Researcher: The surface this nanobody covers on the Bifidobacterium FeoA family protein is made mostly of loops, with arginines around a few hydrophobic side chains.

The target is: MTLRDCPRGVRVVVDDVDLDDRHRFRLREIGLARGVELRVIQRGVFGGRVIAFGDERIALDGGTARAVHVRLARDEAKRNDENGDRNEC

The starting nanobody is: QVQLQESGGGLVQAGGSLRLSCAASAAISRFMMVGWYRQAPGKERAAAAAATSDGRTQAADSVKGRFTISRDNAKNTVYLQMNSLKPEDTAVYYCAAYRRGEDLLEYWGQGTQVTVSS

Backbone model:
Amino acid sequence: MTLRDCPRGVRVVVDDVDLDDRHRFRLREIGLARGVELRVIQRGVFGGRVIAFGDERIALDGGTARAVHVRLARDEAKRNDENGDRNEC
Amino acid sequence: QVQLQESGGGLVQAGGSLRLSCAASAAISRFMMVGWYRQAPGKERAAAAAATSDGRTQAADSVKGRFTISRDNAKNTVYLQMNSLKPEDTAVYYCAAYRRGEDLLEYWGQGTQVTVSS
Repeated sequence: MTLRDCPRGVRVVVDDVDLDDRHRFRLREIGLARGVELRVIQRGVFGGRVIAFGDERIALDGGTARAVHVRLARDEAKRNDENGDRNEC
Repeated sequence: QVQLQESGGGLVQAGGSLRLSCAASAAISRFMMVGWYRQAPGKERAAAAAATSDGRTQAADSVKGRFTISRDNAKNTVYLQMNSLKPEDTAVYYCAAYRRGEDLLEYWGQGTQVTVSS
């Protein structure tokens, strides 16, 4: 699923960012990259999304939201990977 | 139109258990995600538990180890098993279901009150 398919308030993990290298680099610089856990906190106009990860909140346009692929995060404790099954997905 | 109907709420003492049910008017296997949300007085509605169609589940940190989401596709029903209930679990609990469309399609139940007394 993409960020555009993601319900508000559920925790998801980034699987892939299907964007050109410049846009992917800019997102990576702010911490949005494969393996990052995030939540959608608001749905915007034209398919946009406001996401939260750590203390960051970012607005993404609809094109970017369709390009960020995510999966449901299993069990919150997997964020610090204490049970040996890291990023279980 | 998909309809969701919650049941199983009520008054329970701290440490007790409840099982919430959410009956769907359409096959729950067609939803990409189902979940339970809750809204305590004066607070925003927040996710309590979620499950994807591929079998992944999660519970919010505040209820992890105590709440378990499950589903029975044959009965078109989503469950929330709530154990070791605490007064802070007092809220209106909402069933939600999500389908892919041109944008995300959301369906909500009307809510069921859960009250946990100390």

Numbering runs sequentially along each chain, without antibody conventions. How do the two meet?

Modeller: The binder's CDR1 lies over target Met1, Asp5, Pro7 and Val10. CDR2 meets Arg11 and the stretch from Leu72 to Arg74, while CDR3 reaches Asp5, Pro7, Arg43 and Arg49. Every structure and binding effect we discuss is computed, not measured.

Researcher: What happens with R56K/A59S/R100V?

Modeller: It comes out far behind the start in the prediction, with no reliable placement on the target. Binder Arg56 lay against target Leu72 and Arg74, Ala59 made a backbone hydrogen bond to Arg11, and Arg100 formed a salt bridge with Asp5. Valine cannot keep that bridge, a plausible cost, though the swaps are not separated.

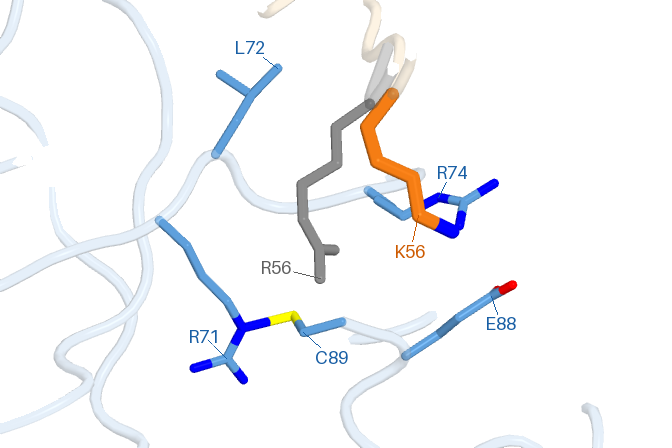
R56K, overlaid on the earlier pose near target Arg71, Leu72 and Arg74, with the old side chain gray, the new one orange and target residues blue. Each close-up shows one of several predicted models, with close polar atoms joined by dashes; some don't hold up in repeat predictions, and the text doesn't count them.

Researcher: And A59P, in CDR2?

Modeller: That is predicted to be advantageous and becomes the best design so far. The backbone hydrogen bond to target Arg11 gives way to packing against Asp75. Proline's ring may also steady this stretch of backbone.

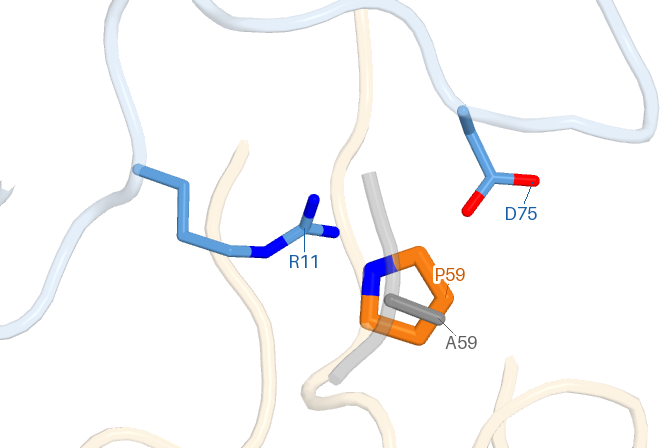
A59P with target Arg11 and Asp75.

Researcher: With Pro59 in place, what does M33V do?

Modeller: The variant is expected to be a much weaker binder. Met33 in CDR1 spans target Met1, Pro7 and Val10, whereas valine reaches only Pro7. Binder Met32 also loses Met1, and Leu104 loses Pro7. In this setting, the shorter side chain seems to loosen the surrounding packing.

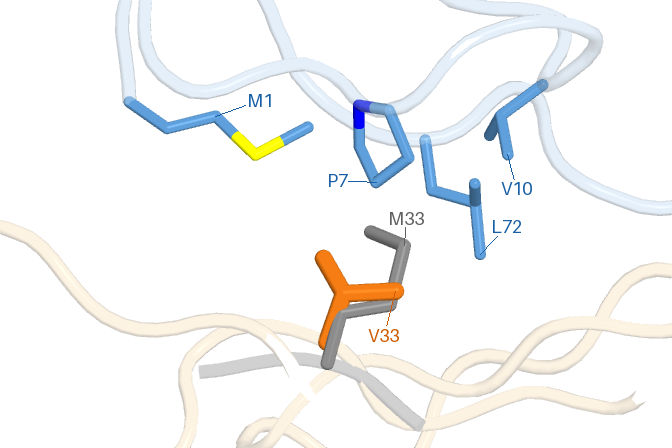
M33V with target Met1, Pro7 and Val10.

Researcher: How about Q58N/Y98F/R99E?

Modeller: The set is predicted to be tolerated, with no real gain, so it is not kept. In CDR2, Asn58 retains glutamine's packing on target Arg11 and Leu72 and its hydrogen bond to the Ala73 backbone, but loses the bond to Arg11. Binder Ala50 picks up Val10. In CDR3, Phe98 rests on Pro7 as tyrosine did, and neither residue at 99 has a lasting contact.

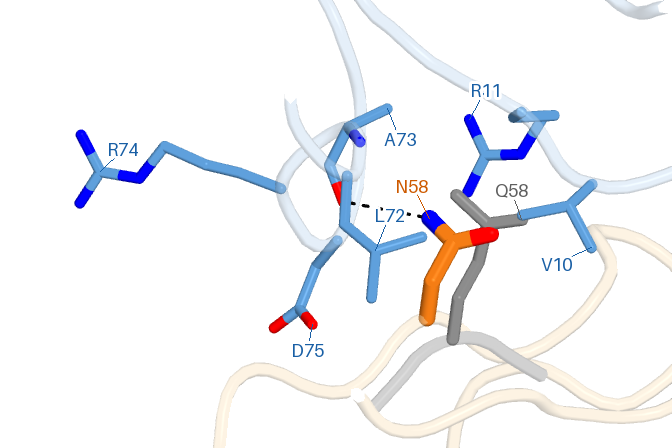
Q58N with target Arg11, Leu72 and Ala73.

Researcher: What about M32I, in CDR1?

Modeller: It comes out behind in the prediction. Methionine touches target Met1 and Asp5, while isoleucine keeps only Asp5. Its shorter reach probably costs some hydrophobic contact here.

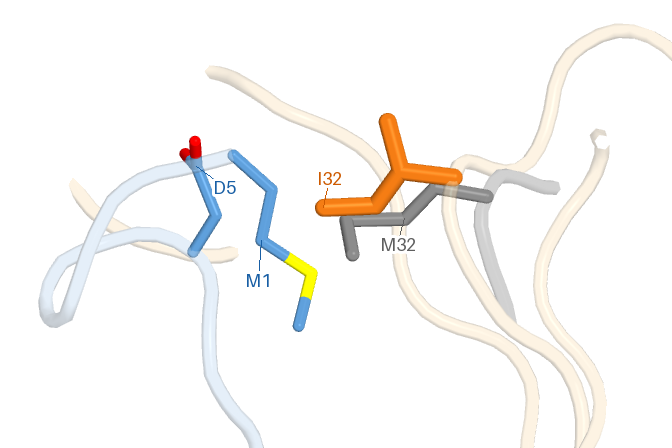
M32I with target Met1 and Asp5.

Researcher: And M33V/E102P?

Modeller: The pair is predicted to be very damaging, and no dependable pose emerges. Binder Met33 covered target Met1, Pro7 and Val10, and Glu102 in CDR3 made a backbone hydrogen bond to Arg4. M33V alone already fares very poorly in this design, so it could suffice as the cause.

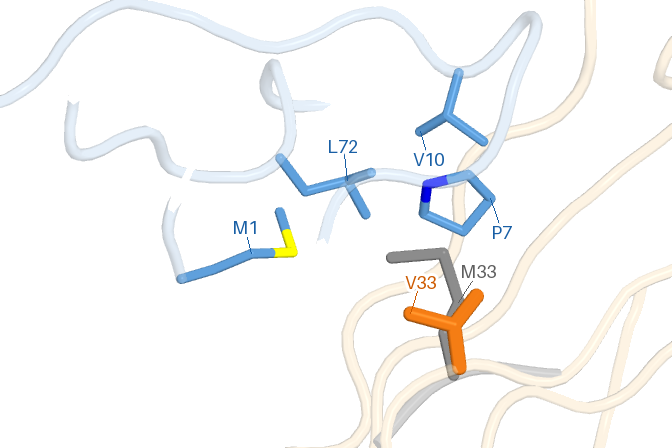
M33V, overlaid on the earlier pose near target Met1, Pro7 and Val10.

Researcher: How does R56K/Y98F fare?

Modeller: It is expected to be a stronger binder and is now the best design so far, together with Pro59. Binder Arg56 only grazed target Leu72; lysine lies against Arg74, despite their like charges. Phe98 keeps the contact with Pro7, so the tyrosine hydroxyl looks dispensable. Neither swap can be credited alone.

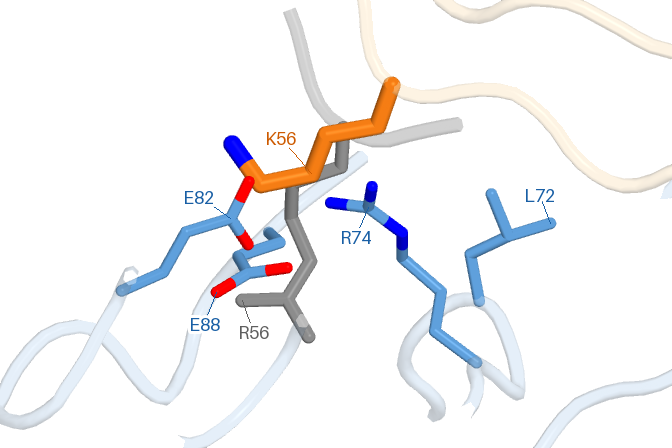
R56K with target Leu72 and Arg74.

Researcher: What if that position then takes F98I?

Modeller: The design falls far behind in the prediction and has no trustworthy pose. Tyrosine and phenylalanine both sit against target Pro7. Aromatic faces pack well on proline rings, and branched isoleucine presumably cannot supply that fit.

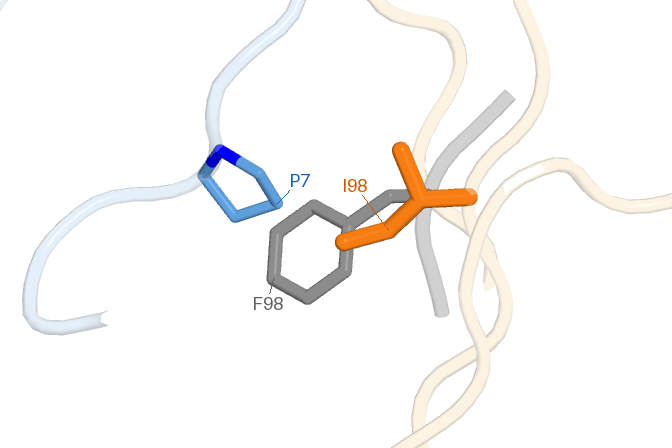
F98I with target Pro7.

Researcher: What does T52F do in CDR2?

Modeller: It is predicted to be damaging. Threonine touches target Leu72, and phenylalanine adds Val10. Binder Tyr37 gains packing on Arg8, but Met32 loses Met1. The bulky ring may shift the binder, so added contact need not mean a better fit.

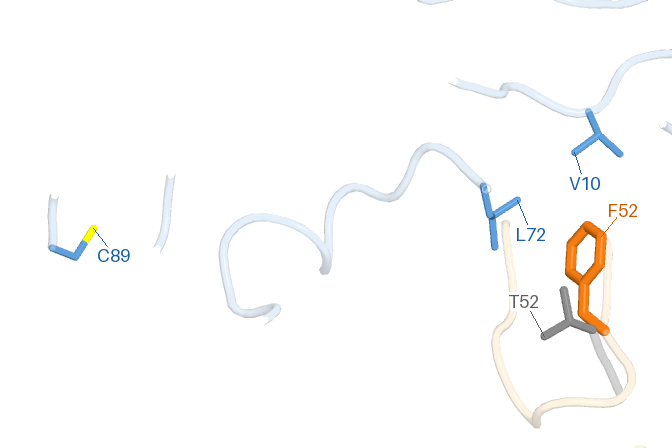
T52F with target Val10 and Leu72.

Researcher: And M33I/K56R/Q58N?

Modeller: That combination is expected to be a weaker binder. Ile33 keeps target Met1 and Pro7 but loses Val10, which binder Ala50 now touches. Arg56 rests on Leu72, close to the like charges of Arg71 and Arg74. Asn58 again lacks the hydrogen bond to Arg11. Any of these could contribute.

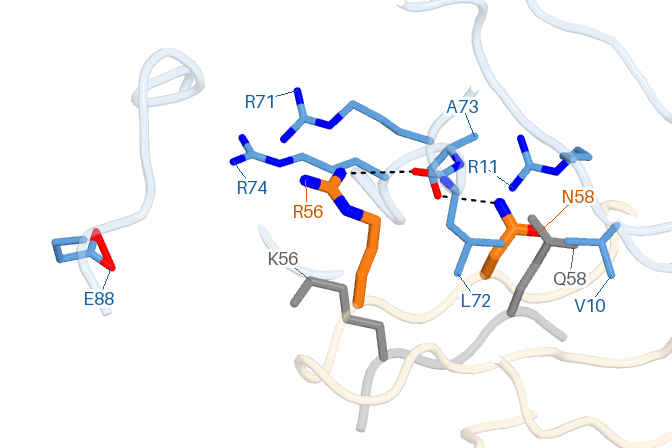
K56R and Q58N with target Arg11, Arg71, Leu72, Ala73 and Arg74.

Researcher: What about E106I, in CDR3?

Modeller: This single swap is predicted to be severely damaging, leaving no convincing placement. Glu106 forms salt bridges with target Arg8 and Arg43. Isoleucine offers those arginines no countercharge, which likely explains the loss.

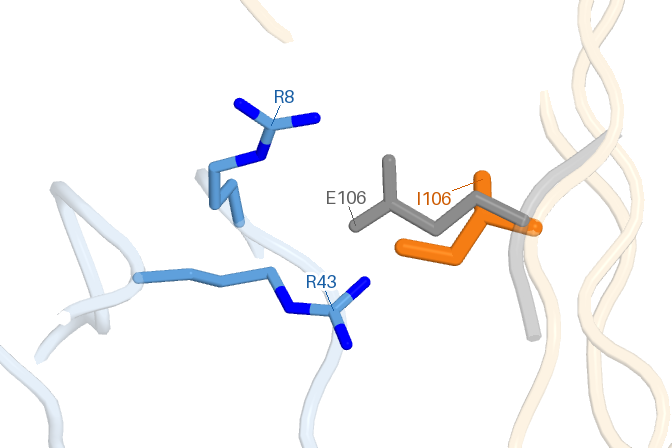
E106I, overlaid on the earlier pose near target Arg8 and Arg43.

Researcher: How does E102P do on its own?

Modeller: It comes out level in the prediction and is not carried forward. Here Glu102 only brushes target Arg4, and proline makes a backbone hydrogen bond to it. The acidic side chain appears unnecessary, which supports suspecting M33V in the earlier pair.

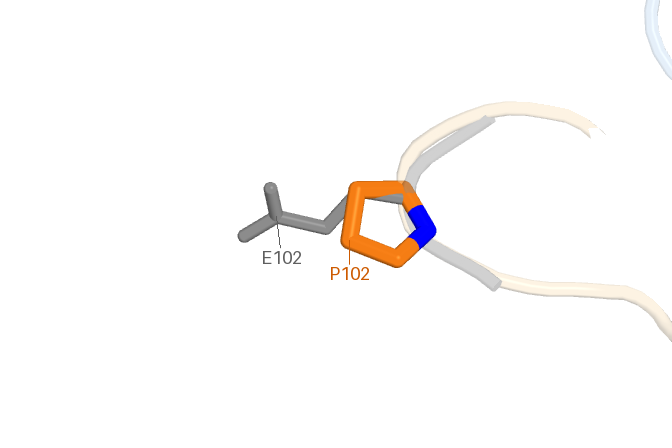
E102P, with no target residue near enough to be drawn.

Researcher: And P59D?

Modeller: It is predicted to be tolerated, without an advantage, so Pro59 stays. In this design proline has only a faint contact with target Arg11. Aspartate makes a backbone hydrogen bond there and a salt bridge with Lys78, but sits near negatively charged Asp75. Attraction and repulsion may cancel.

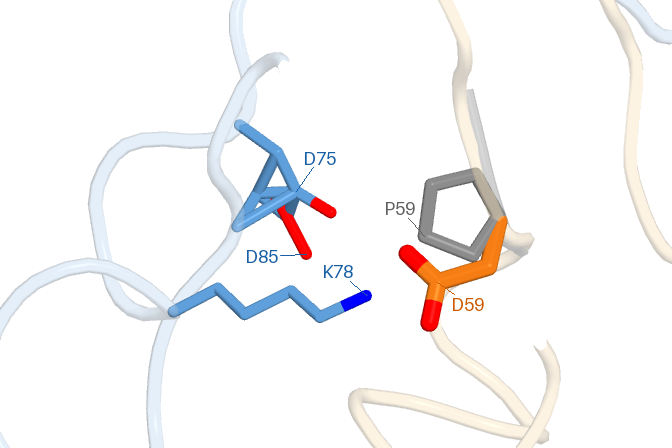
P59D, with the old binder overlaid on the new pose, near target Asp75 and Lys78.

Researcher: What comes of F98L/R100W/L104F?

Modeller: A far weaker binder is expected, with no credible pose. The swaps remove the aromatic ring on target Pro7 and the salt bridge to Asp5. They also enlarge binder Leu104, which fits against Asp5 and Pro7 while its backbone bonds to Arg43. More hydrophobic bulk seems a poor substitute, though the blame cannot be divided.

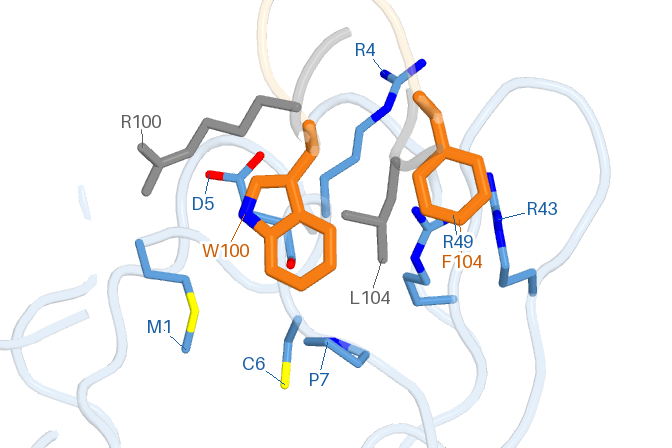
L104F and R100W, overlaid on the earlier pose near target Asp5, Pro7 and Arg43.

Researcher: And D54L/Q58D/L104S?

Modeller: It comes out far behind in the prediction, again without a reliable pose. Binder Asp54 had no persistent contact. Gln58, however, bonded to the backbone of target Arg11 and Ala73, and aspartate is shorter and lacks its amide donor. Serine would give up much of Leu104's packing on Asp5 and Pro7. Either loss could matter.

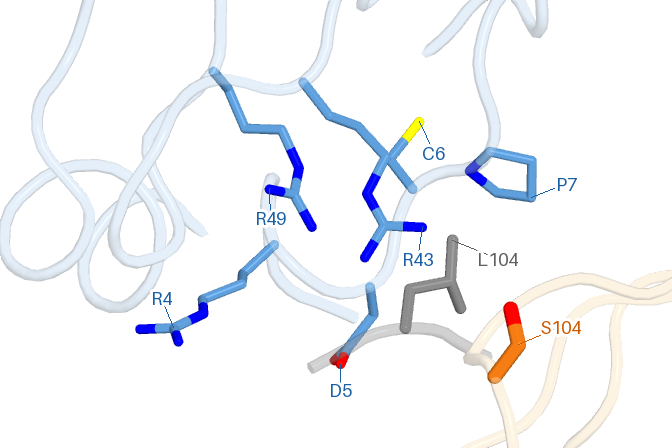
L104S, overlaid on the earlier pose near target Asp5, Pro7 and Arg43.

Researcher: How about M32I/M33V/P59D?

Modeller: Together they come out ahead in the prediction, giving a new best design so far. Ile32 keeps only target Asp5 and Val33 only Pro7, so both let go of Met1. Binder Ala50 takes over Val10, and Asp59 makes the backbone hydrogen bond to Arg11, still near Asp75. Singly, in earlier designs, these swaps were predicted to be damaging or neutral. The binder may settle differently with all three, but the contacts do not really explain the gain.

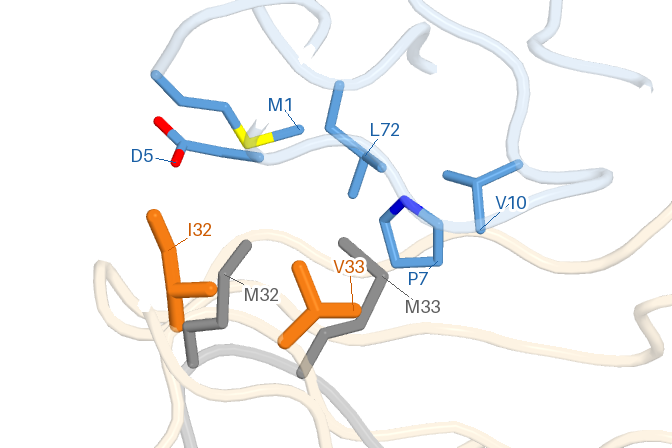
M33V and M32I with target Met1, Asp5, Pro7 and Val10.

Researcher: From there, what does V33K/A50T/T57G do?

Modeller: It is predicted to be highly damaging, and no pose can be trusted. Lysine puts a charge where binder Val33 met target Pro7, and threonine adds polar bulk where Ala50 met Val10. Glycine may loosen CDR2 at Thr57, which only skimmed Leu72 and Lys78. A disturbed hydrophobic patch is a reasonable guess.

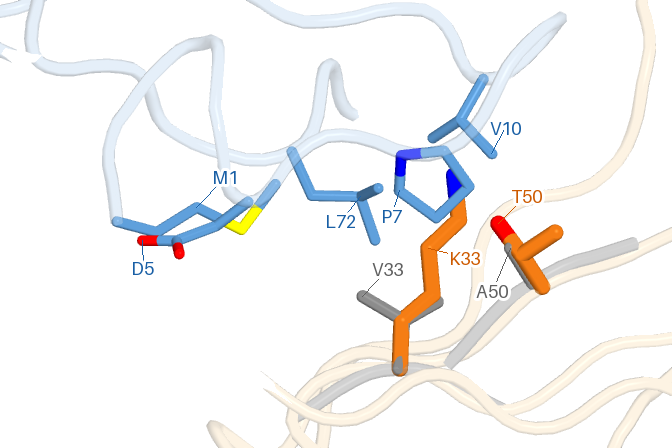
V33K and A50T, overlaid on the earlier pose near target Pro7 and Val10.

Researcher: Which design is best overall?

Modeller: The one carrying M32I/M33V/R56K/A59D/Y98F relative to the start. It is expected to be a much stronger binder than the starting nanobody, and its interface is modelled with confidence.

Its sequence is: QVQLQESGGGLVQAGGSLRLSCAASAAISRFIVVGWYRQAPGKERAAAAAATSDGKTQDADSVKGRFTISRDNAKNTVYLQMNSLKPEDTAVYYCAAFRRGEDLLEYWGQGTQVTVSS

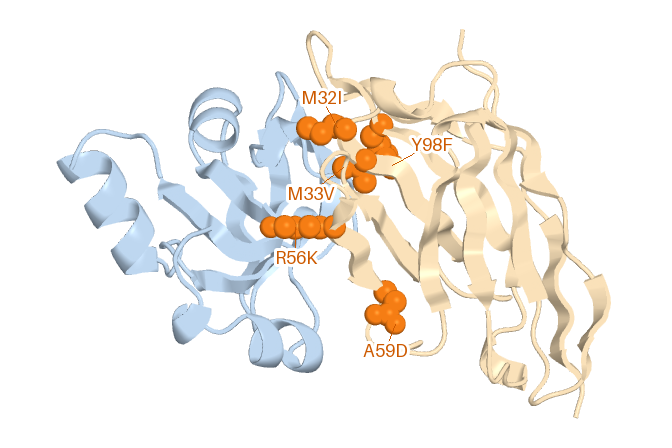
The final complex, with the target pale blue, the binder pale orange and side chains that differ from the start as orange spheres.

Researcher: So what does this target want from a binder?

Modeller: The predictions favor hydrophobic cover for target Pro7 and Val10: an aromatic ring at binder position 98, leucine at 104, a nonpolar residue at 33 and small Ala50. Around that patch they favor complementary charges, with binder Arg100 on target Asp5, Glu106 on Arg43, Asp103 on Arg4, Arg43 and Arg49, and Asp61 on Arg11. The last two binder positions were never varied, so their roles rest on modelled contacts. Binder Gln58, Asp59 and Tyr37 add hydrogen bonds, and Thr52 sits on target Leu72. Lysine at 56 is favored in company with Phe98, while position 102 accepts proline.

The predictions argue against losing the acid at 106 or the ring at 98, and against a bulky ring at 52. Less directly, they discourage replacing Arg100 or Leu104, or putting a charge at 33. Shorter side chains at 32 and 33 are favored only as a pair alongside Asp59, so those positions are best judged together.